# Substitutions in a minibinder against a Mesorhizobium ferredoxin

The target was the non-heme iron oxygenase ferredoxin subunit from an unclassified Mesorhizobium.

Target sequence: MANEKWVEAVGITDVPVDDVVRWDHEGLSYAIYRLGGDEFFASSNICTHEHAYLSEGFLEHGVIECPRHSGRFDVRTGDPLGAPVCDAVKIFPVKVENGSVFVQVEG

Starting minibinder: SEEEEERREEARHEMFKKFKEIRRNAKKMSKEELMEELEEAYDKMKKLAEEFDDDEEYKYLYAQFLRLARMIDPELYEYFKKKINQ

In silico complex, binder last:
């Protein structure tokens, strides 16, 4: 299990439905995804292939596409999907409390 | 320079924000309205590409724009693909 630090990141209204936003915390960049009306996920914002920002890509059906090399990742698991072959993107636990998305960062 | 890199990052952010806005509203728009929105975005992107004069960054912007067009409409995708490859 990941460590114990929960950080308040963004409000749920800051993440458009079926979209992704960038959240920076302590020198690291995160991508926060909203699937449907009420599911939120978080990953590292850095694409494992070219250090591109995943938050600048398009989210479609739970899949985020890296804007530089078209690498695709499942936002729920971080797993790469199809070619080109690349490493998984790190996923961080999230929870929603009091209208805000919290991310469990390693601290 | 550090100030120039900040300007580039802000400009990229603005363009990606515009692309996402168009995608989010696309199903509420006619094909004619979509063409107008995409033309406006294309013109902004082209101006930014000329300002930065950086082959890698503008290829990146154009690739994302074409992904947007393809998600919206195959005919609009082909139109802009030809326009970009001029």
């Amino acid at each position: 299990m990941a460590n114990e630090k929960w950080v308040e990141a963004v409000g749920i209204t800051d993440v458009p439905v079926d979209d992704v936003v960038r959240w920076d915390h302590e020198g690291l960049s995160y991508a926060i995804y909203r699937l449907g009306g009420d599911e939120f996920f978080a990953s590292s914002n850095i694409c494992t292939h070219e250090h591109a920002y995943l938050s600048e890509g398009f989210l479609e059906h739970g899949v985020i596409e890296c804007p530089r090399h078209s690498g695709r990742f499942d936002v729920r698991t971080g797993d790469p999907l199809g070619a080109p072959v690349c490493d998984a993107v790190k996923i961080f636990p999230v929870k929603v409390e009091n209208g805000s998305v919290f991310v469990q960062v390693e601290g | 320079s550090e100030e120039e890199e900040e300007r580039r990052e802000e400009a990229r952010h603005e363009m990606f924000k515009k692309f996402k806005e168009i995608r989010r509203n696309a199903k509420k728009m006619s094909k004619e309205e979509l063409m107008e929105e995409l033309e406006e975005a294309y013109d902004k992107m082209k101006k930014l590409a000329e300002e930065f004069d950086d082959d890698e960054e503008y290829k990146y912007l154009y690739a994302q724009f074409l992904r947007l067009a393809r998600m919206i409409d195959p005919e609009l995708y082909e139109y802009f693909k030809k326009k970009i490859n001029q």

All structures and binding outcomes here were computed from models, not measured.

## Round 1: E9→Q + Y60→R + Q64→K

In the starting binder, E9 grazed the target's Y53, Y60 lay against P67 and R68, and Q64 touched F58 and P67 while hydrogen-bonding to the E56 backbone. Replacing all three was predicted to be neutral, so the starting design remained the baseline.

The binder shifted position. Q9 hydrogen-bonded to target R68 and H69, R60 bonded to S70, and K64 met F58 and formed a salt bridge with E65. Binder R12 and F16 lost hold of target E56, so gains and losses may have cancelled.

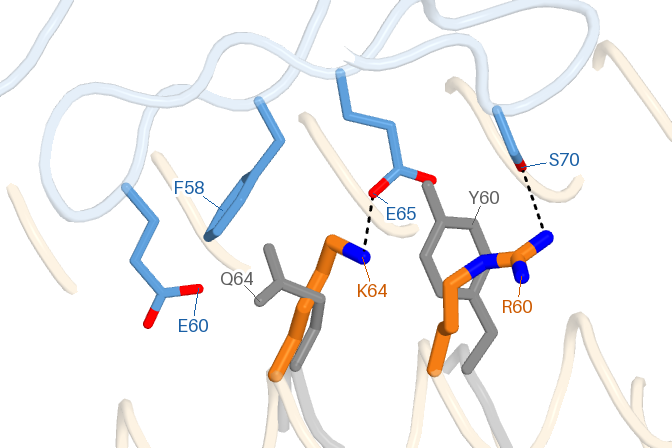
Q64→K and Y60→R with the old binder laid onto the new pose, showing old side chains in gray, new ones in orange, and target F58, E60, E65 and S70 in blue. Each close-up shows one of several predicted models, with close polar atoms joined by dashes; the text counts only contacts that most of the models share.

## Round 2: K18→R + Y60→D

Binder K18 had no stable contact with the target, while Y60, on helix 3, rested against P67 and R68. Predicted affinity rose, and this variant became the baseline.

D60 kept the packing against target R68 and added a salt bridge, whereas R18 found no partner. Elsewhere, binder R24 gained a hydrogen bond to the V20 backbone, and R12 traded its bridge with E56 for a spot near the like-charged R68. Pairing an acid with R68 plausibly helped, though neither substitution was tested alone.

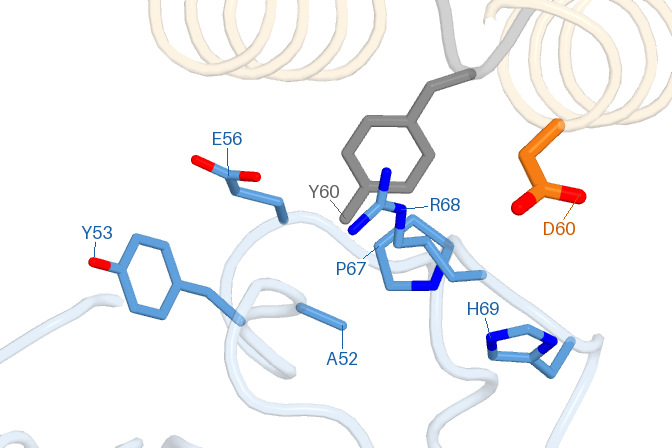
Y60→D, with target residues including P67, R68 and H69.

## Round 3: Q64→S

Binder Q64 sat against the target's F58 and P67. With serine there, predicted affinity fell sharply, and the baseline was kept.

The variant could not be placed reliably on the target, leaving its contacts unknown. Serine was probably too short to cover the two rings that glutamine had reached.

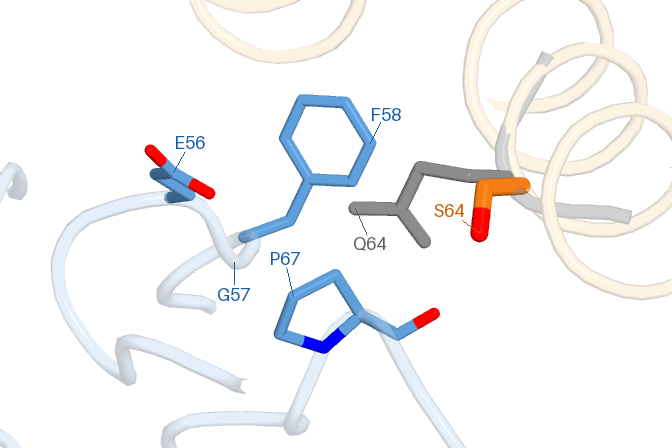
Q64→S, with the variant laid onto the earlier pose beside target E56, G57, F58 and P67.

## Round 4: K17→R

K17, on the binder's helix 1, made no lasting contact with the target. Arginine was predicted to be beneficial and was carried forward.

R17 lay against target E56 and formed a salt bridge with it, while binder F16 gained contact with R68. Since the charge was unchanged, arginine's longer reach and broad guanidinium group likely made the difference.

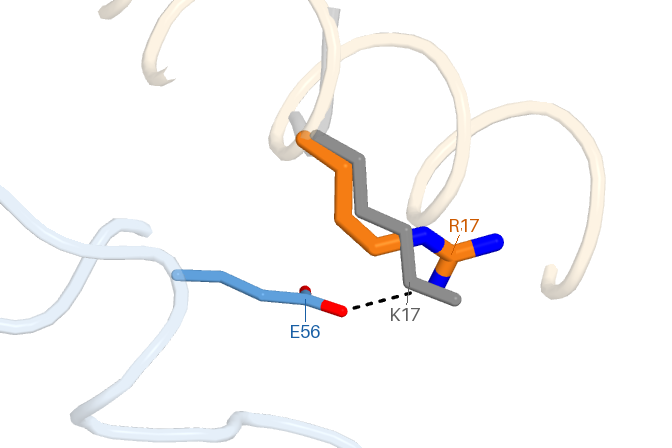
K17→R beside target E56.

## Round 5: I84→V

Binder I84, on helix 4, did not engage the target. Shortening it to valine was predicted to be neutral, and the baseline stood.

V84 was equally uninvolved. A salt bridge appeared between binder R67 and target E60, without evident benefit.

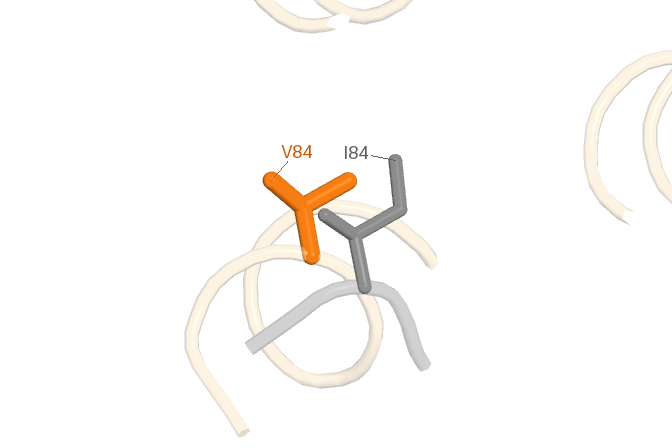
I84→V, with no target residue close enough to draw.

## Round 6: K47→E + Q64→S + M71→L

Binder K47, on helix 2, had no target partner, while Q64 touched F58 and P67, and M71 touched F58 and E60. The variant came out far behind in the prediction and was dropped.

E47 stayed unengaged, S64 only brushed F58 and P67, and L71 kept F58 alone. Binder E9 also lost a salt bridge with R68, although R12 and K20 gained polar contacts. Serine was the leading suspect, given round 3.

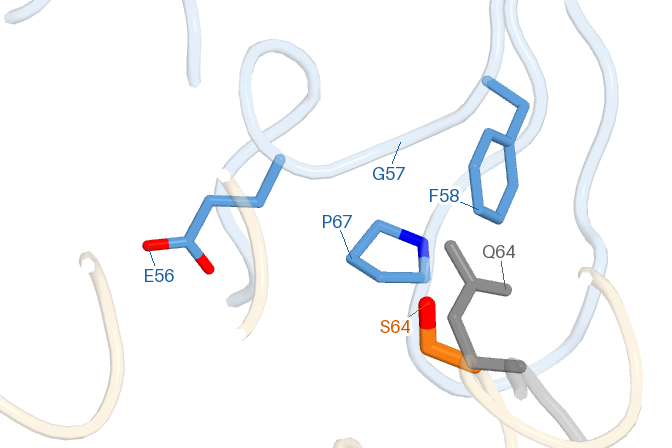
Q64→S beside target E56, G57, F58 and P67.

## Round 7: N25→K

Binder N25, on helix 1, had no persistent target contact. Predicted affinity held roughly level with lysine, which was not kept.

K25 found no partner either. Extra positive charge apparently offered little without an acid to pair with.

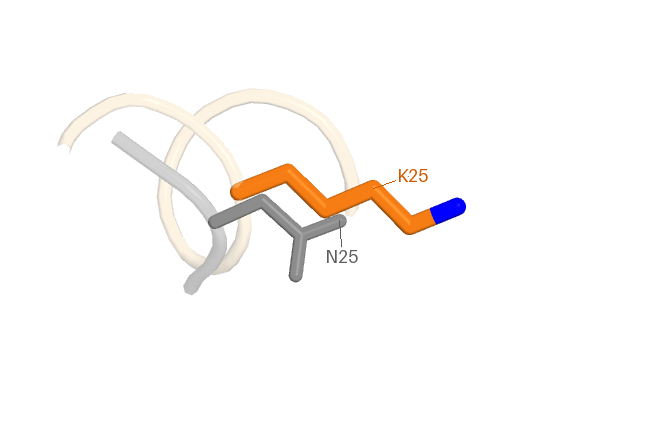
N25→K, with no target residue within drawing range.

## Round 8: R24→M

Binder R24 lay against target D19, formed a salt bridge with it and hydrogen-bonded to the V20 backbone. Methionine was predicted to be deleterious, so arginine stayed.

M24 still touched D19 but made neither polar interaction, and binder K20 switched backbone partners. This acidic patch seemed to need charge and hydrogen-bond donors, which a long nonpolar side chain could not supply.

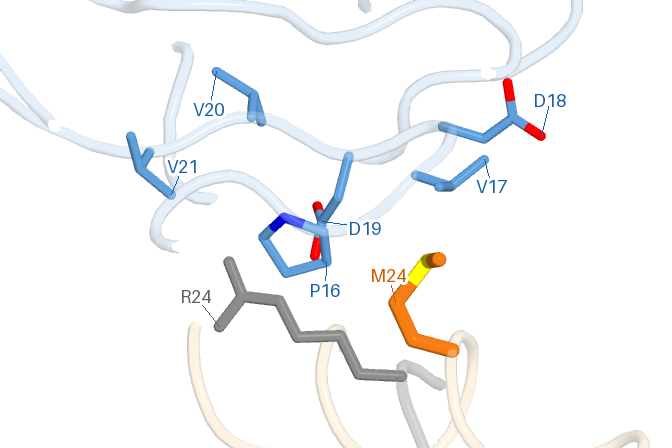
R24→M beside the target stretch from P16 to V21.

## Round 9: Q64→S + M71→L

Binder Q64 and M71 both rested on target F58, with Q64 also reaching P67 and M71 reaching E60. The predicted effect of the pair was strongly negative, and the baseline was unchanged.

L71 kept both of methionine's partners, but S64 hardly reached F58. The loss in round 6 therefore had not required K47→E, and the short serine again looked responsible.

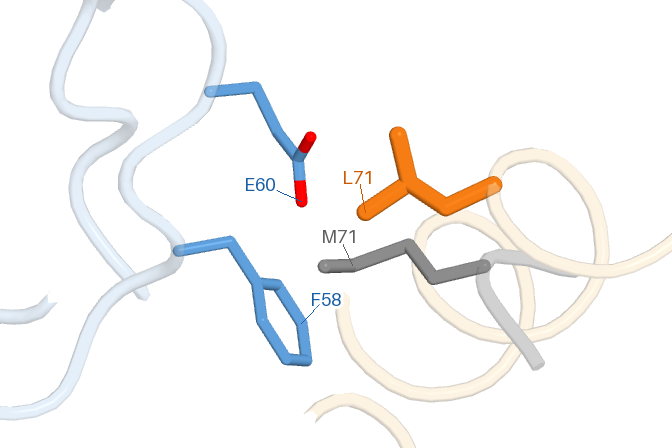
M71→L beside target F58 and E60.

## Round 10: R12→Y + D60→N

Both binder residues faced target R68, R12 as a nearby like charge and D60 as a packing and salt-bridge partner. The variant came out about even in the prediction and was not adopted.

Y12 skimmed R68, while N60 kept the packing and swapped the salt bridge for a hydrogen bond to the R68 backbone. Binder E57 now paired with R68. That replacement bridge and the reduced repulsion may have offset the loss of aspartate.

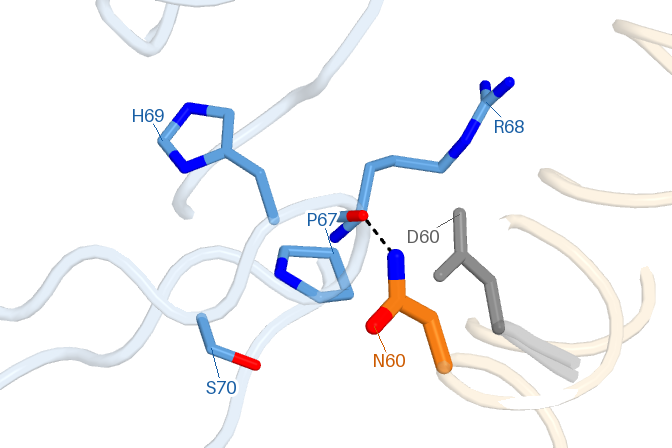
D60→N beside target P67, R68, H69 and S70.

## Round 11: R8→K + R12→I + M71→L

Binder R8 had no regular partner, R12 sat near the target's positive R68, and M71 touched F58 and E60. This variant was expected to be a stronger binder and became the baseline.

K8 remained unengaged, I12 grazed R68, and L71 touched only F58. Removing the repulsion while keeping D60, unlike in round 10, was a plausible explanation, but no substitution could be credited individually.

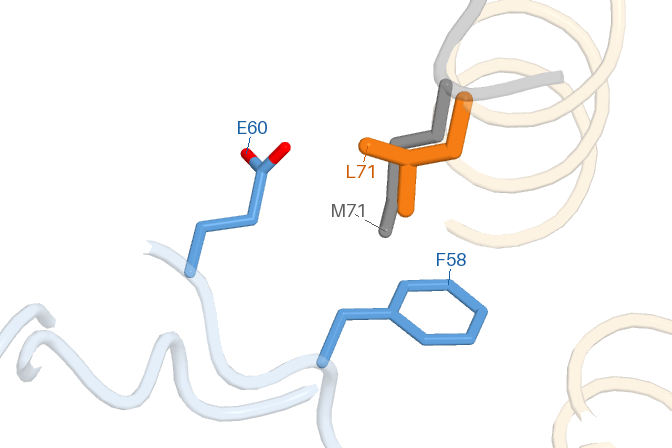
M71→L with target F58 and E60.

## Round 12: E9→R + H13→M

Binder E9 formed a salt bridge with target R68, and H13 lay against Y53 and E56, hydrogen-bonding to the latter. Predicted affinity fell steeply, and both substitutions were discarded.

R9 had no stable contact, and M13 kept the packing without the hydrogen bond. Binder F16 also came away from E56. The lost polar interactions probably mattered, though their shares could not be separated.

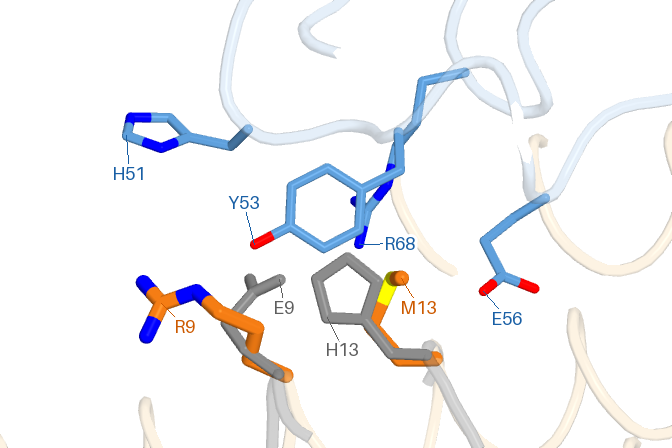
H13→M and E9→R beside target H51, Y53, E56 and R68.

## Round 13: K46→E

K46, on the binder's helix 2, made no sustained target contact. Reversing its charge was predicted to be neutral, and the baseline stayed.

E46 made none either, and was probably too distant for its charge to matter.

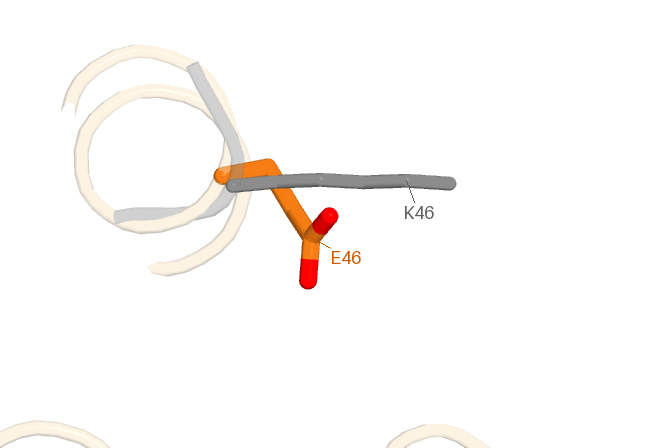
K46→E, with no target residue near enough to show.

## Round 14: E14→K + K47→E

Neither E14 nor K47 of the binder held on to the target. The predicted effect of swapping their charges was negligible, and the swap was not retained.

Both new residues stayed out of the interface, supporting the idea that K47→E had been a bystander in round 6.

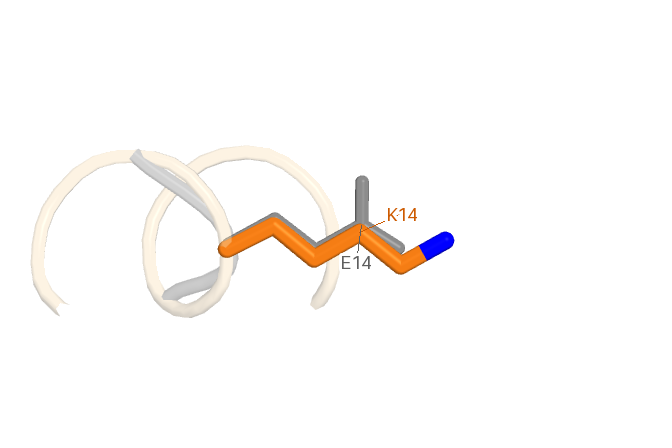
E14→K, with no target residue close enough to appear.

## Round 15: E6→R + E57→A

Binder E6 had no target partner, and E57, which had paired with R68 in the starting design, had none in this baseline. Predicted affinity was essentially unchanged, so both glutamates stayed.

R6 made no stable contact, and A57 only brushed R68. With binder E9 and D60 already beside that arginine, a third acid seemed dispensable.

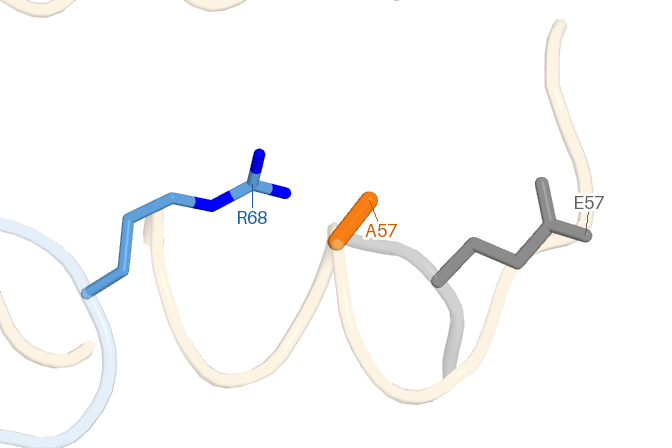
E57→A beside target R68.

## Round 16: Q64→H

Binder Q64 still lay against target F58 and P67. Histidine came out behind in the prediction, and glutamine was retained.

H64 kept both contacts, added G57 and hydrogen-bonded to the E56 backbone, so the contacts did not explain the loss. A rigid ring may have fitted less comfortably than a flexible chain.

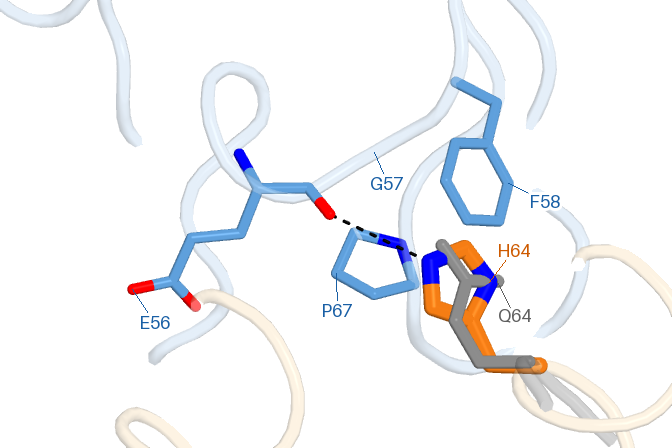
Q64→H beside target E56, G57, F58 and P67.

## The final design

The best design was the round 11 baseline, carrying R8→K + R12→I + K17→R + K18→R + Y60→D + M71→L. It came out far ahead of the starting design in the prediction, with a confidently modelled interface.

Final sequence: SEEEEERKEEAIHEMFRRFKEIRRNAKKMSKEELMEELEEAYDKMKKLAEEFDDDEEYKDLYAQFLRLARLIDPELYEYFKKKINQ

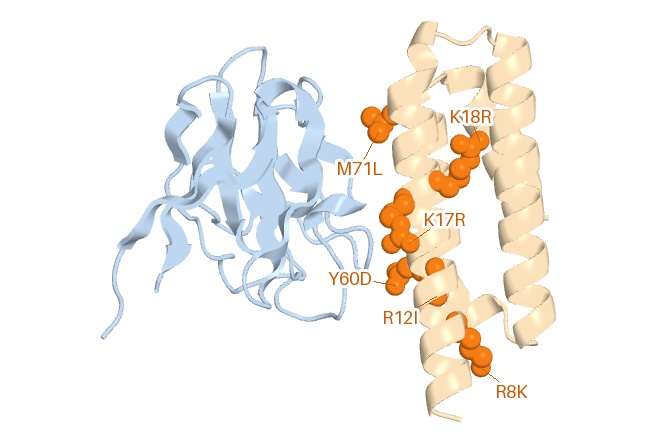
The final complex, with the target in pale blue, the binder in pale orange and side chains that differ from the start as orange spheres.

## What this target wants from a binder

The predictions favored covering target F58 from helices 1 and 3, using binder L68 and L71 and the long side chains of K20, R23, Q64 and R67. Glutamine suited position 64: histidine was predicted to be deleterious and serine far more so, while lysine was tolerated in a combination that shifted the pose. Binder F16 added packing against E56, P67 and R68. F16, K20, R23, R67 and L68 were never varied, so their roles rested on modelled contacts alone.

Around that center, the predictions favored complementary polar groups. Binder K20 and R24 paired with target D19, R67 with E65, and R17 with E56, which also took a hydrogen bond from H13. Near target R68, the favored arrangement had acids at binder positions 9 and 60 and an uncharged residue at 12, although D60 showed only packing in the final model.

The predictions argued against shrinking residue 64, replacing R24 with a nonpolar side chain, or removing the polar contacts of E9 and H13 together. Substitutions that stayed outside the interface made little predicted difference on their own.